The target is a bacterial YwbE family protein, or possibly one domain of it.

Target sequence: MNGQNRNDIKIGGEVEIVLKQDQRTGKLTSGEVKDILTSSSFHPRGIKVRLVDGQVGRVQRVGISDGFGGLKIRQINEREL

Its binding site includes a stretch running from the strand residues D35 and I36 into a loop of L37, T38, S39 and S40. The site also takes in Q23, H43 and the positively charged R6, K20, R45, K48 and R58. The binder is an 89-residue minibinder that meets this surface with its third and fourth helices.

Starting binder: PSILEMAQEVVRLMKEGASPAELIRRLRALRYRLSQSRDKSDAAEYEELVDEMALYLQENASRYTPEEYAEIARLVDESNELAEDLELQ

Computed backbone of the complex, before any changes:
């Protein structure tokens, strides 16, 4: 999932965000959502969040917490999330 | 008033329970001033205040009709985007 829809993001959920400092490279940072900073249901740049470690950025991928992390995300994508 | 003072005033008014119409008017003014700004030194402070607005709005969503919430949320999120753009210049 591309992180543009607020409904796909949950407090405590695992996400990959792009930090402001990484916007040119597109490097993604993984973490657990602490705060959702976009109030509307959709944002074209990705929903803005603060991670529990304090980092802030826009979600580019939503991880599904089922105990398998990134490998499970790939399998789920093949099964049409 | 300065853009920082305007943003601080919006946060205060939200916490004091100002009417949705007053908040929308103030947020439109703030969005306009942010769109005109070229001063990168203020951007991080503005972003922090706009993030605070977003959190307060979400925590107090029941104070608004769906239409009021949507308009206020849109204005807050657009101001957040403008502050972000200013920081990236």
């Amino acid at each position: 999932m591309n992180g543009q829809n607020r409904n796909d993001i949950k407090i405590g959920g695992e996400v990959e965000i792009v930090l402001k400092q990484d916007q040119r490279t597109g490097k993604l940072t993984s973490g657990e959502v602490k705060d959702i900073l976009t109030s509307s249901s959709f944002h074209p740049r990705g929903i803005k969040v603060r991670l529990v470690d304090g980092q802030v950025g826009r979600v580019q991928r939503v991880g599904i917490s089922d105990g398998f992390g990134g490998l499970k995300i790939r399998q789920i994508n093949e099964r049409e999330l | 008033p300065s853009i920082l003072e305007m943003a601080q005033e919006v946060v205060r008014l939200m916490k004091e329970g100002a009417s949705p119409a007053e908040l929308i008017r103030r947020l439109r003014a703030l969005r306009y001033r942010l769109s005109q700004s070229r001063d990168k030194s203020d951007a991080a402070e503005y972003e922090e205040l706009v993030d605070e607005m977003a959190l307060y709005l979400q925590e107090n969503a029941s104070r608004y009709t769906p239409e009021e919430y949507a308009e206020i949320a849109r204005l807050v999120d657009e101001s957040n985007e403008l502050a972000e753009d200013l920081e990236l210049q």

All structures and binding effects here are computed estimates that await experimental confirmation. Each round makes substitutions in the working design, the best sequence so far, and is compared with it.

Is the A54N/L55I variant a stronger or weaker binder than the starting design?

Prediction: Much weaker. In the binder's third helix, A54 rests on the target's L37 and hydrogen-bonds through its backbone to S39, while L55 lies against D35 and L37. The variant has no reliable bound arrangement, so its contacts cannot tell us which substitution is responsible.

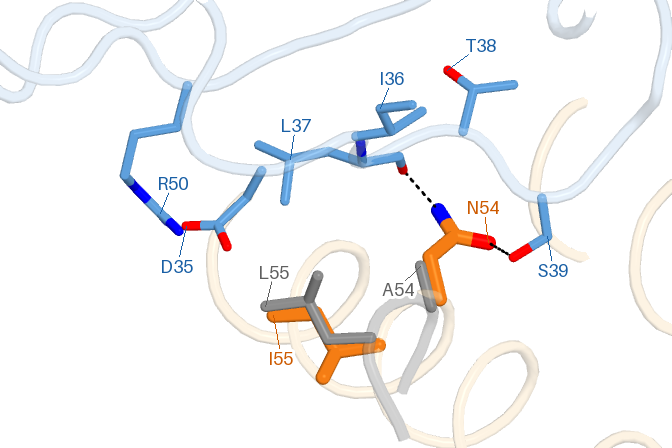
A54N/L55I near target residues D35, L37 and S39, with old side chains in gray, new ones in orange and target residues in blue. Only one of the repeated predictions is pictured each time, with dashes for its possible hydrogen bonds; the discussion ignores those that don't recur across predictions.

Is Q58I/Y69Q a weaker or stronger partner for the target?

Prediction: Weaker, it appears. The binder's Q58 hydrogen-bonds to the target's R6, S39 and I36 backbone. Isoleucine has no polar group and merely leans on I36 and S39. Position 69 only grazes S39 either way. Elsewhere, the binder's D77 loses some loop contacts and E81 trades its salt bridge to R45 for a hydrogen bond to H43. Losing the glutamine is the likelier cause, though it is not tested alone.

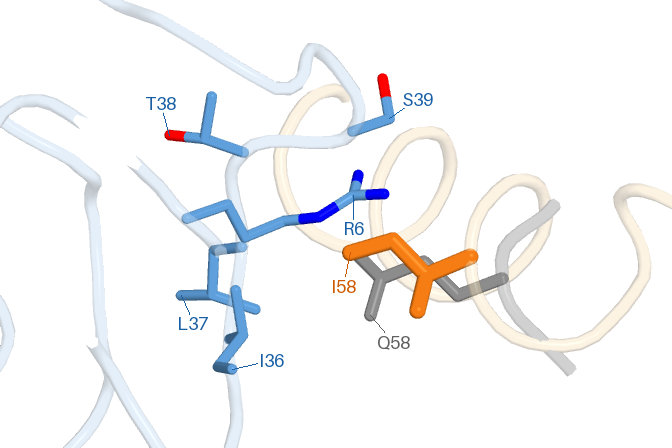
Q58I beside target residues R6, I36 and S39.

What is the expected binding outcome of L57E/D77P?

Prediction: Probably greatly diminished binding. The binder's L57 hardly reaches the target, but D77, in the fourth helix, sits against T38 and hydrogen-bonds to the backbone of S39 and S40 and to the S40 side chain. Proline cannot make those side-chain bonds and tends to disrupt helices, which may be why no convincing complex emerges.

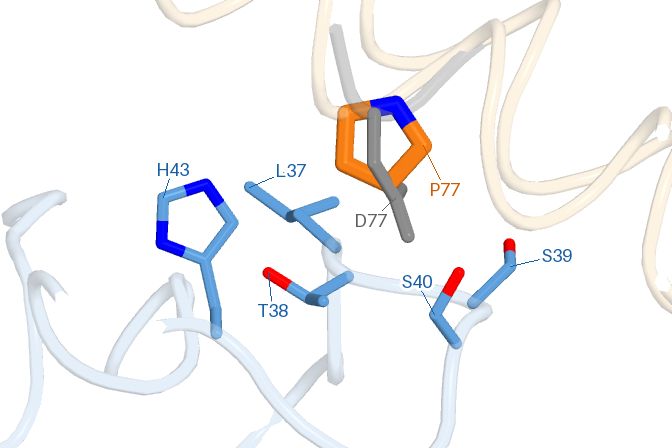
D77P laid onto the earlier design's pose, near target residues T38, S39 and S40.

For binding to the target, is A21S/S79A an upgrade or a downgrade?

Prediction: Neither; a sideways move. These binder positions, in the second and fourth helices, make no lasting contact with the target before or after. The small swaps appear tolerated, but they are not kept.

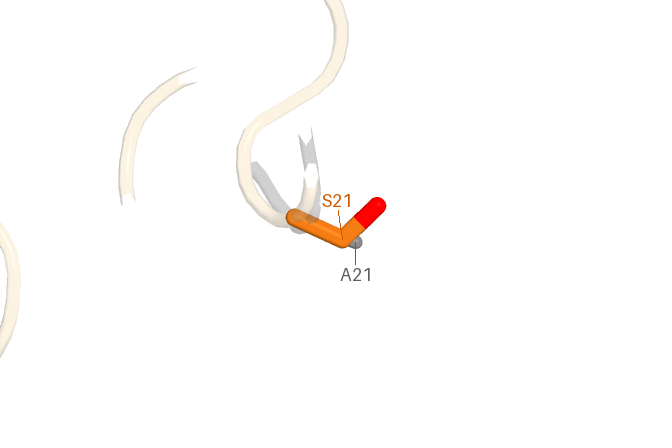
A21S, with no target residue close enough to draw.

Does V76A make a stronger or weaker binder than the working design?

Prediction: Weaker. Neither valine nor alanine at this fourth-helix position holds a steady contact with the target, yet the binder's Q58 loses its hydrogen bond to S39. The effect seems indirect: valine's bulk may help position the helices that do the binding.

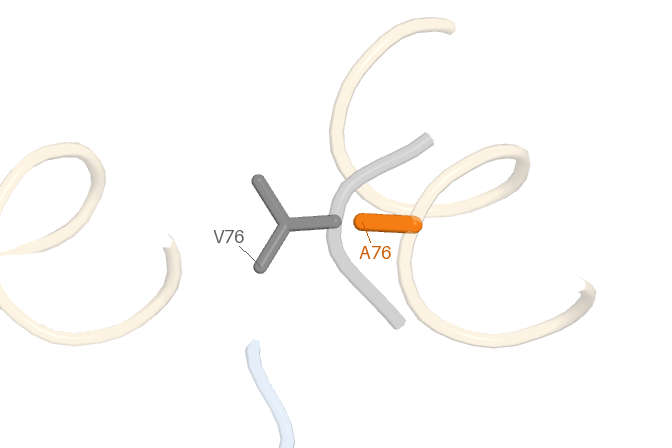
V76A, with no target residue within drawing range.

Is D77A/E81M a weaker or stronger partner?

Prediction: Weaker, it appears. The binder's D77 holds the T38–S40 loop, and E81, a helical turn away, lies against the target's H43 and R45 and forms a salt bridge with R45. The binder now docks differently, and neither new residue stays in touch with the target. Removing both acids plausibly unseats the fourth helix.

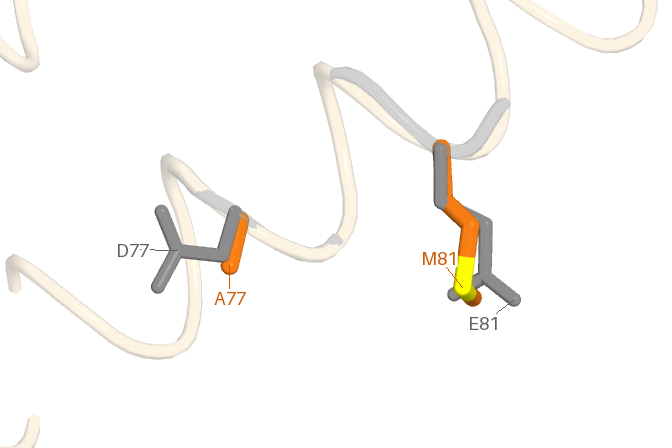
D77A/E81M with the old binder laid onto the new pose, and no target residue near enough to show.

What should we expect of A54N alone?

Prediction: Probably far poorer binding. Alanine's fit against the target's L37 and its backbone bond to S39 give way to a model with no trustworthy placement. So A54N is enough to do the damage in this sequence, without L55I. Perhaps the larger side chain is hard to seat here, but the contacts do not settle it.

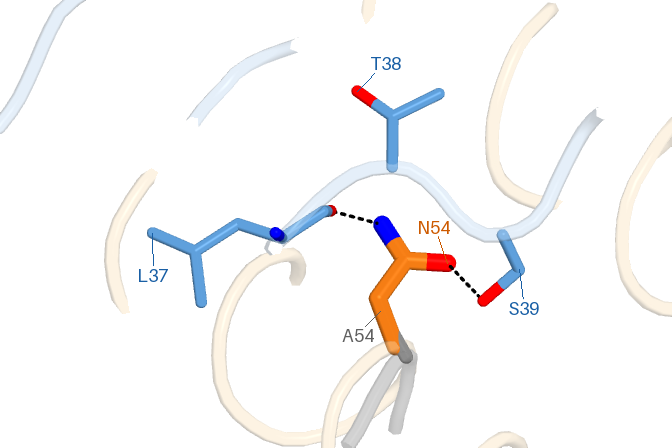
A54N next to target residues L37, T38 and S39.

Is D77N/E81D an upgrade or a downgrade?

Prediction: A steep downgrade, with no dependable binding mode. Both changes look mild. But asparagine removes the charge that suits D77 to the target's backbone NH groups and S40 hydroxyl, and aspartate shortens E81's reach toward H43 and R45. Either could matter, and this pair does not separate them.

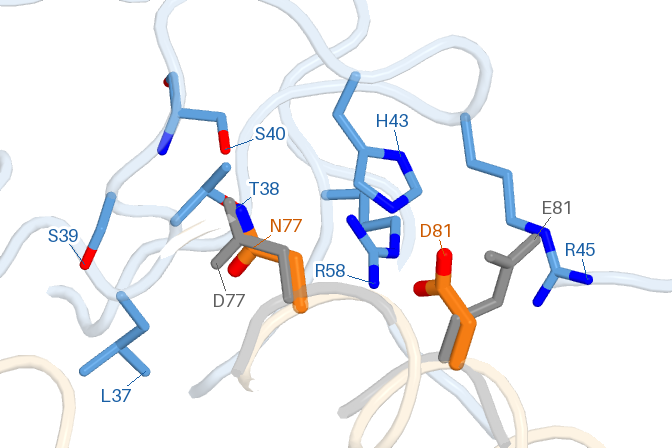
D77N/E81D laid onto the earlier design's pose, near target residues S39, S40, H43 and R45.

Does D77Y/D85A bind more strongly or more weakly than the working design?

Prediction: Far more weakly. A bulky ring replaces the compact acid at the target's T38–S40 loop, and alanine cannot keep the binder's D85 salt bridge to R45. Crowding and lost charge pairing could each explain why the model finds no credible docking.

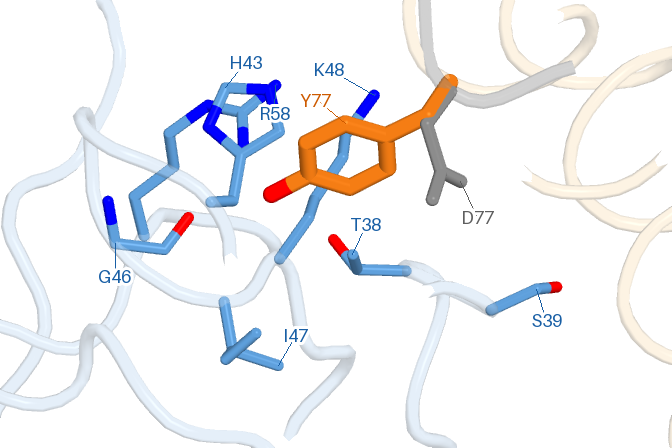
D77Y laid onto the earlier design's pose, among target residues including T38, S39, H43 and K48.

Is A54N/Y64F a weaker or stronger partner?

Prediction: Much weaker, it appears. The binder's Y64 lies in a loop with no steady target contact, and removing its hydroxyl does not rescue A54N. Once more, a design with alanine seated on the target's L37 gives way to one that cannot be placed reliably, and the starting sequence remains the working design.

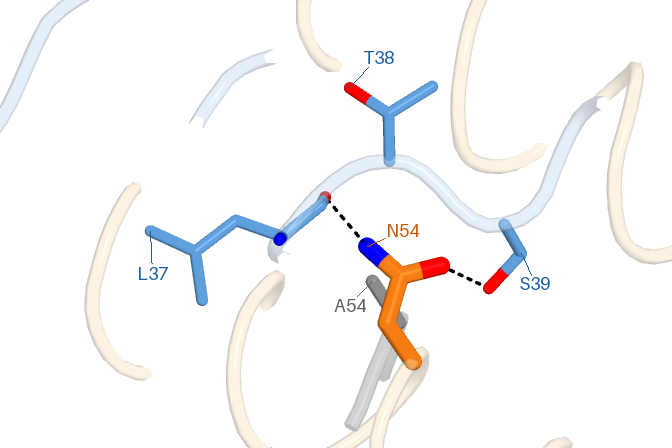
A54N with target residues L37, T38 and S39.

What is the expected outcome of E81Q?

Prediction: Probably improved binding. Glutamine gives up the salt bridge to the target's R45, but still lies against H43 and R45 and adds a hydrogen bond to H43. It keeps glutamate's length, and the binder's E84 and D85 remain available to balance R45, which may make the trade affordable. E81Q enters the working design.

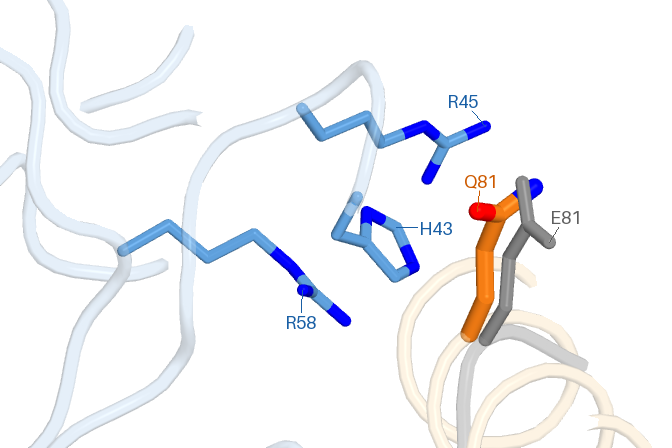
E81Q beside target residues H43, R45 and R58.

Is L57I/D77E an upgrade or a downgrade?

Prediction: A large downgrade. The binder shifts to another pose in which neither position keeps a target contact. L57 only brushed the target's S39, so suspicion falls on losing D77's bonds to the loop. Glutamate keeps the charge but is a carbon longer, suggesting that reach matters too.

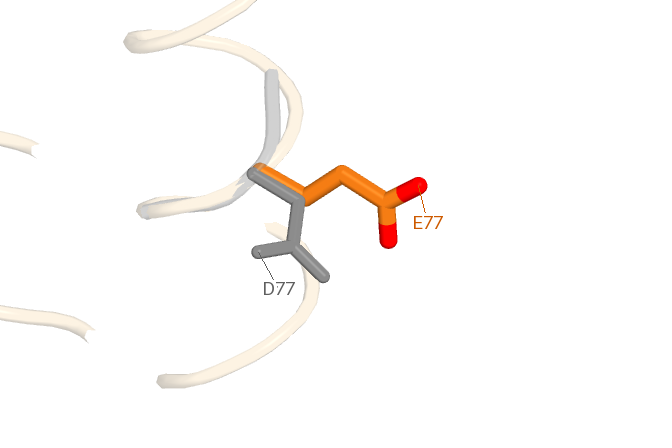
D77E with the old binder laid onto the new pose, and no target residue close enough to draw.

Is V50L/Q81E a stronger or weaker binder than the working design?

Prediction: Stronger. The restored glutamate regains its salt bridge to the target's R45 and drops the hydrogen bond to H43. Because this undoes E81Q, the variant differs from the starting binder only by V50L, which therefore earns the credit for the net gain. Position 50, in the third helix, has no steady target contact as either residue, so the contacts do not explain it; leucine may stabilize the helix or its packing. Both changes carry forward.

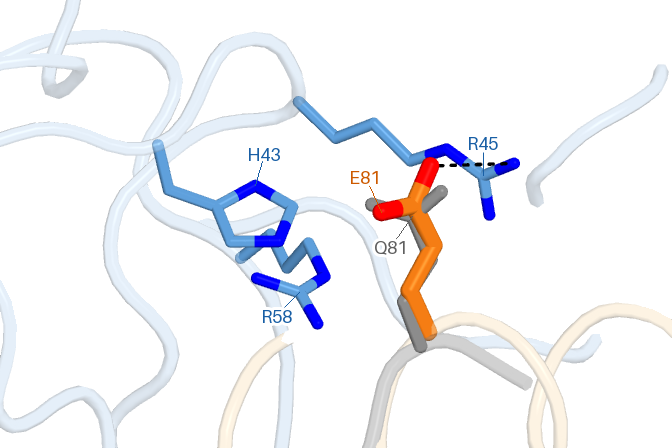
Q81E facing target residues H43, R45 and R58.

Is E47K/E87P a weaker or stronger partner?

Prediction: Much weaker, it appears, and no believable complex forms. The binder's E47 makes salt bridges with the target's K20 and K48, and E87 also pairs with K20. Lysine should repel those residues, while proline removes an acid and may distort the end of the fourth helix.

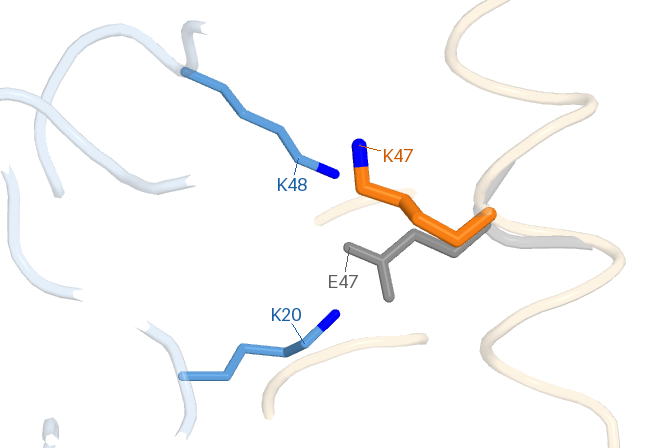
E47K laid onto the earlier design's pose, near target residues K20 and K48.

What is the expected outcome of Y46E/A54N?

Prediction: Probably improved binding. N54 keeps alanine's contacts and adds hydrogen bonds to the target's L37 backbone and to S39, as suits an amide beside a loop. The binder's E84 gains a salt bridge to K48, while Q58 packs less closely on S39. Position 46, in the third helix, has no steady target contact before or after.

Why does asparagine help or at least fit now, after three setbacks? This sequence also carries E46 and L50, one and two helical turns from it in reverse order, and either or both may let it settle. The rounds do not distinguish these possibilities. Y46E/A54N joins the working design.

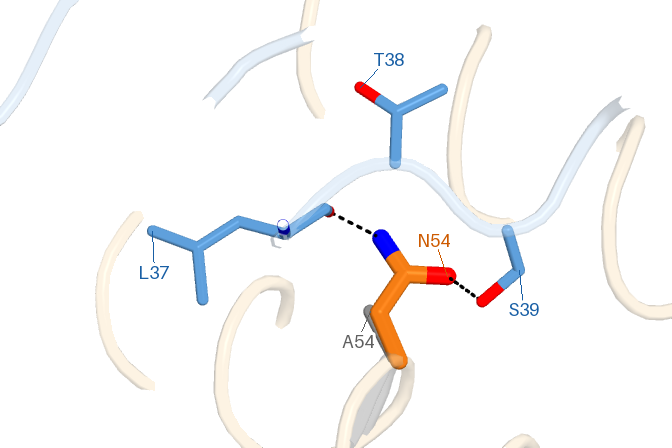
A54N alongside target residues L37, T38 and S39.

Is E47N an upgrade or a downgrade?

Prediction: A downgrade. The shorter, neutral asparagine loses the salt bridges to the target's K20 and K48 and only skims K48. The binder's D51 now packs against K48 and N80 gains a hydrogen bond to R58, but these apparently do not make up for the missing charge.

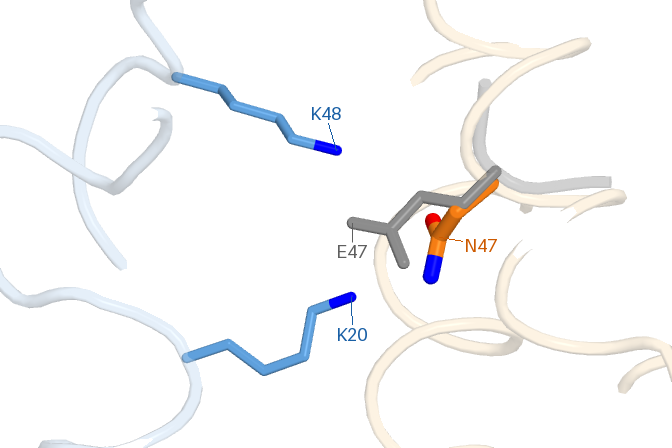
E47N near target residues K20 and K48.

Does E47F make a stronger or weaker binder than the working design?

Prediction: Much weaker. Phenylalanine makes only glancing contact with the target's K20 and K48, and the binder's E84 also loses its salt bridge to K48. Together with E47N, this suggests that the lysines want an acid, and that a bulky nonpolar ring suits them even less than an amide.

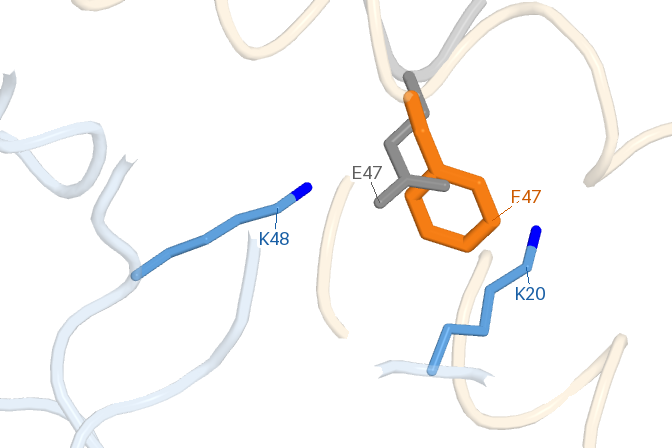
E47F near target residues K20 and K48.

The best design overall carries Y46E, V50L and A54N, and is predicted to bind far better than the start, with a confidently modelled interface.

Final binder: PSILEMAQEVVRLMKEGASPAELIRRLRALRYRLSQSRDKSDAAEEEELLDEMNLYLQENASRYTPEEYAEIARLVDESNELAEDLELQ

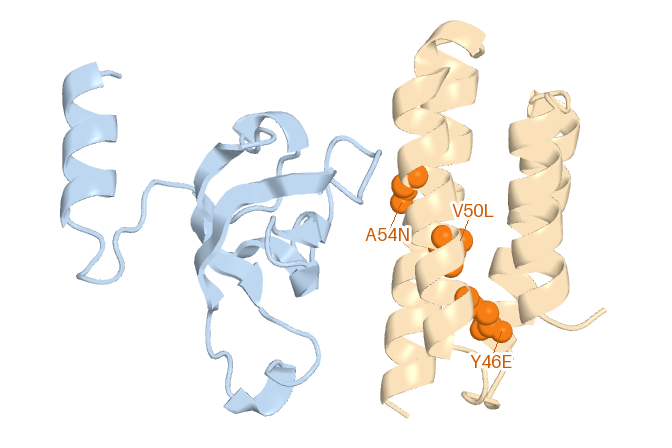
The final complex, with the target in pale blue, the binder in pale orange and side chains that differ from the start as orange spheres.

So what does this target want from a binder? The predictions favor acids facing its positive residues: E47 for K20 and K48, D51 for K48, E87 for K20, E84 for R45, K48 and R58, and E81 and D85 for R45. Of these, E47 has the most direct support, while position 81 also accepts glutamine.

At the target's I36–S40 stretch, they favor precisely sized hydrogen-bonding groups: aspartate at 77, glutamine at 58 and asparagine at 54, the last seen to succeed only alongside E46 and L50. Every replacement of D77 is predicted to weaken binding, though each comes with a second substitution. L55 supplies nonpolar packing against the target's L37, and L50 and V76 appear to help without steady contact.

The predictions argue against neutral or positive residues at 47, changes of size or charge at 77, a nonpolar residue at 58, trimming V76 and, more tentatively, proline in the fourth helix.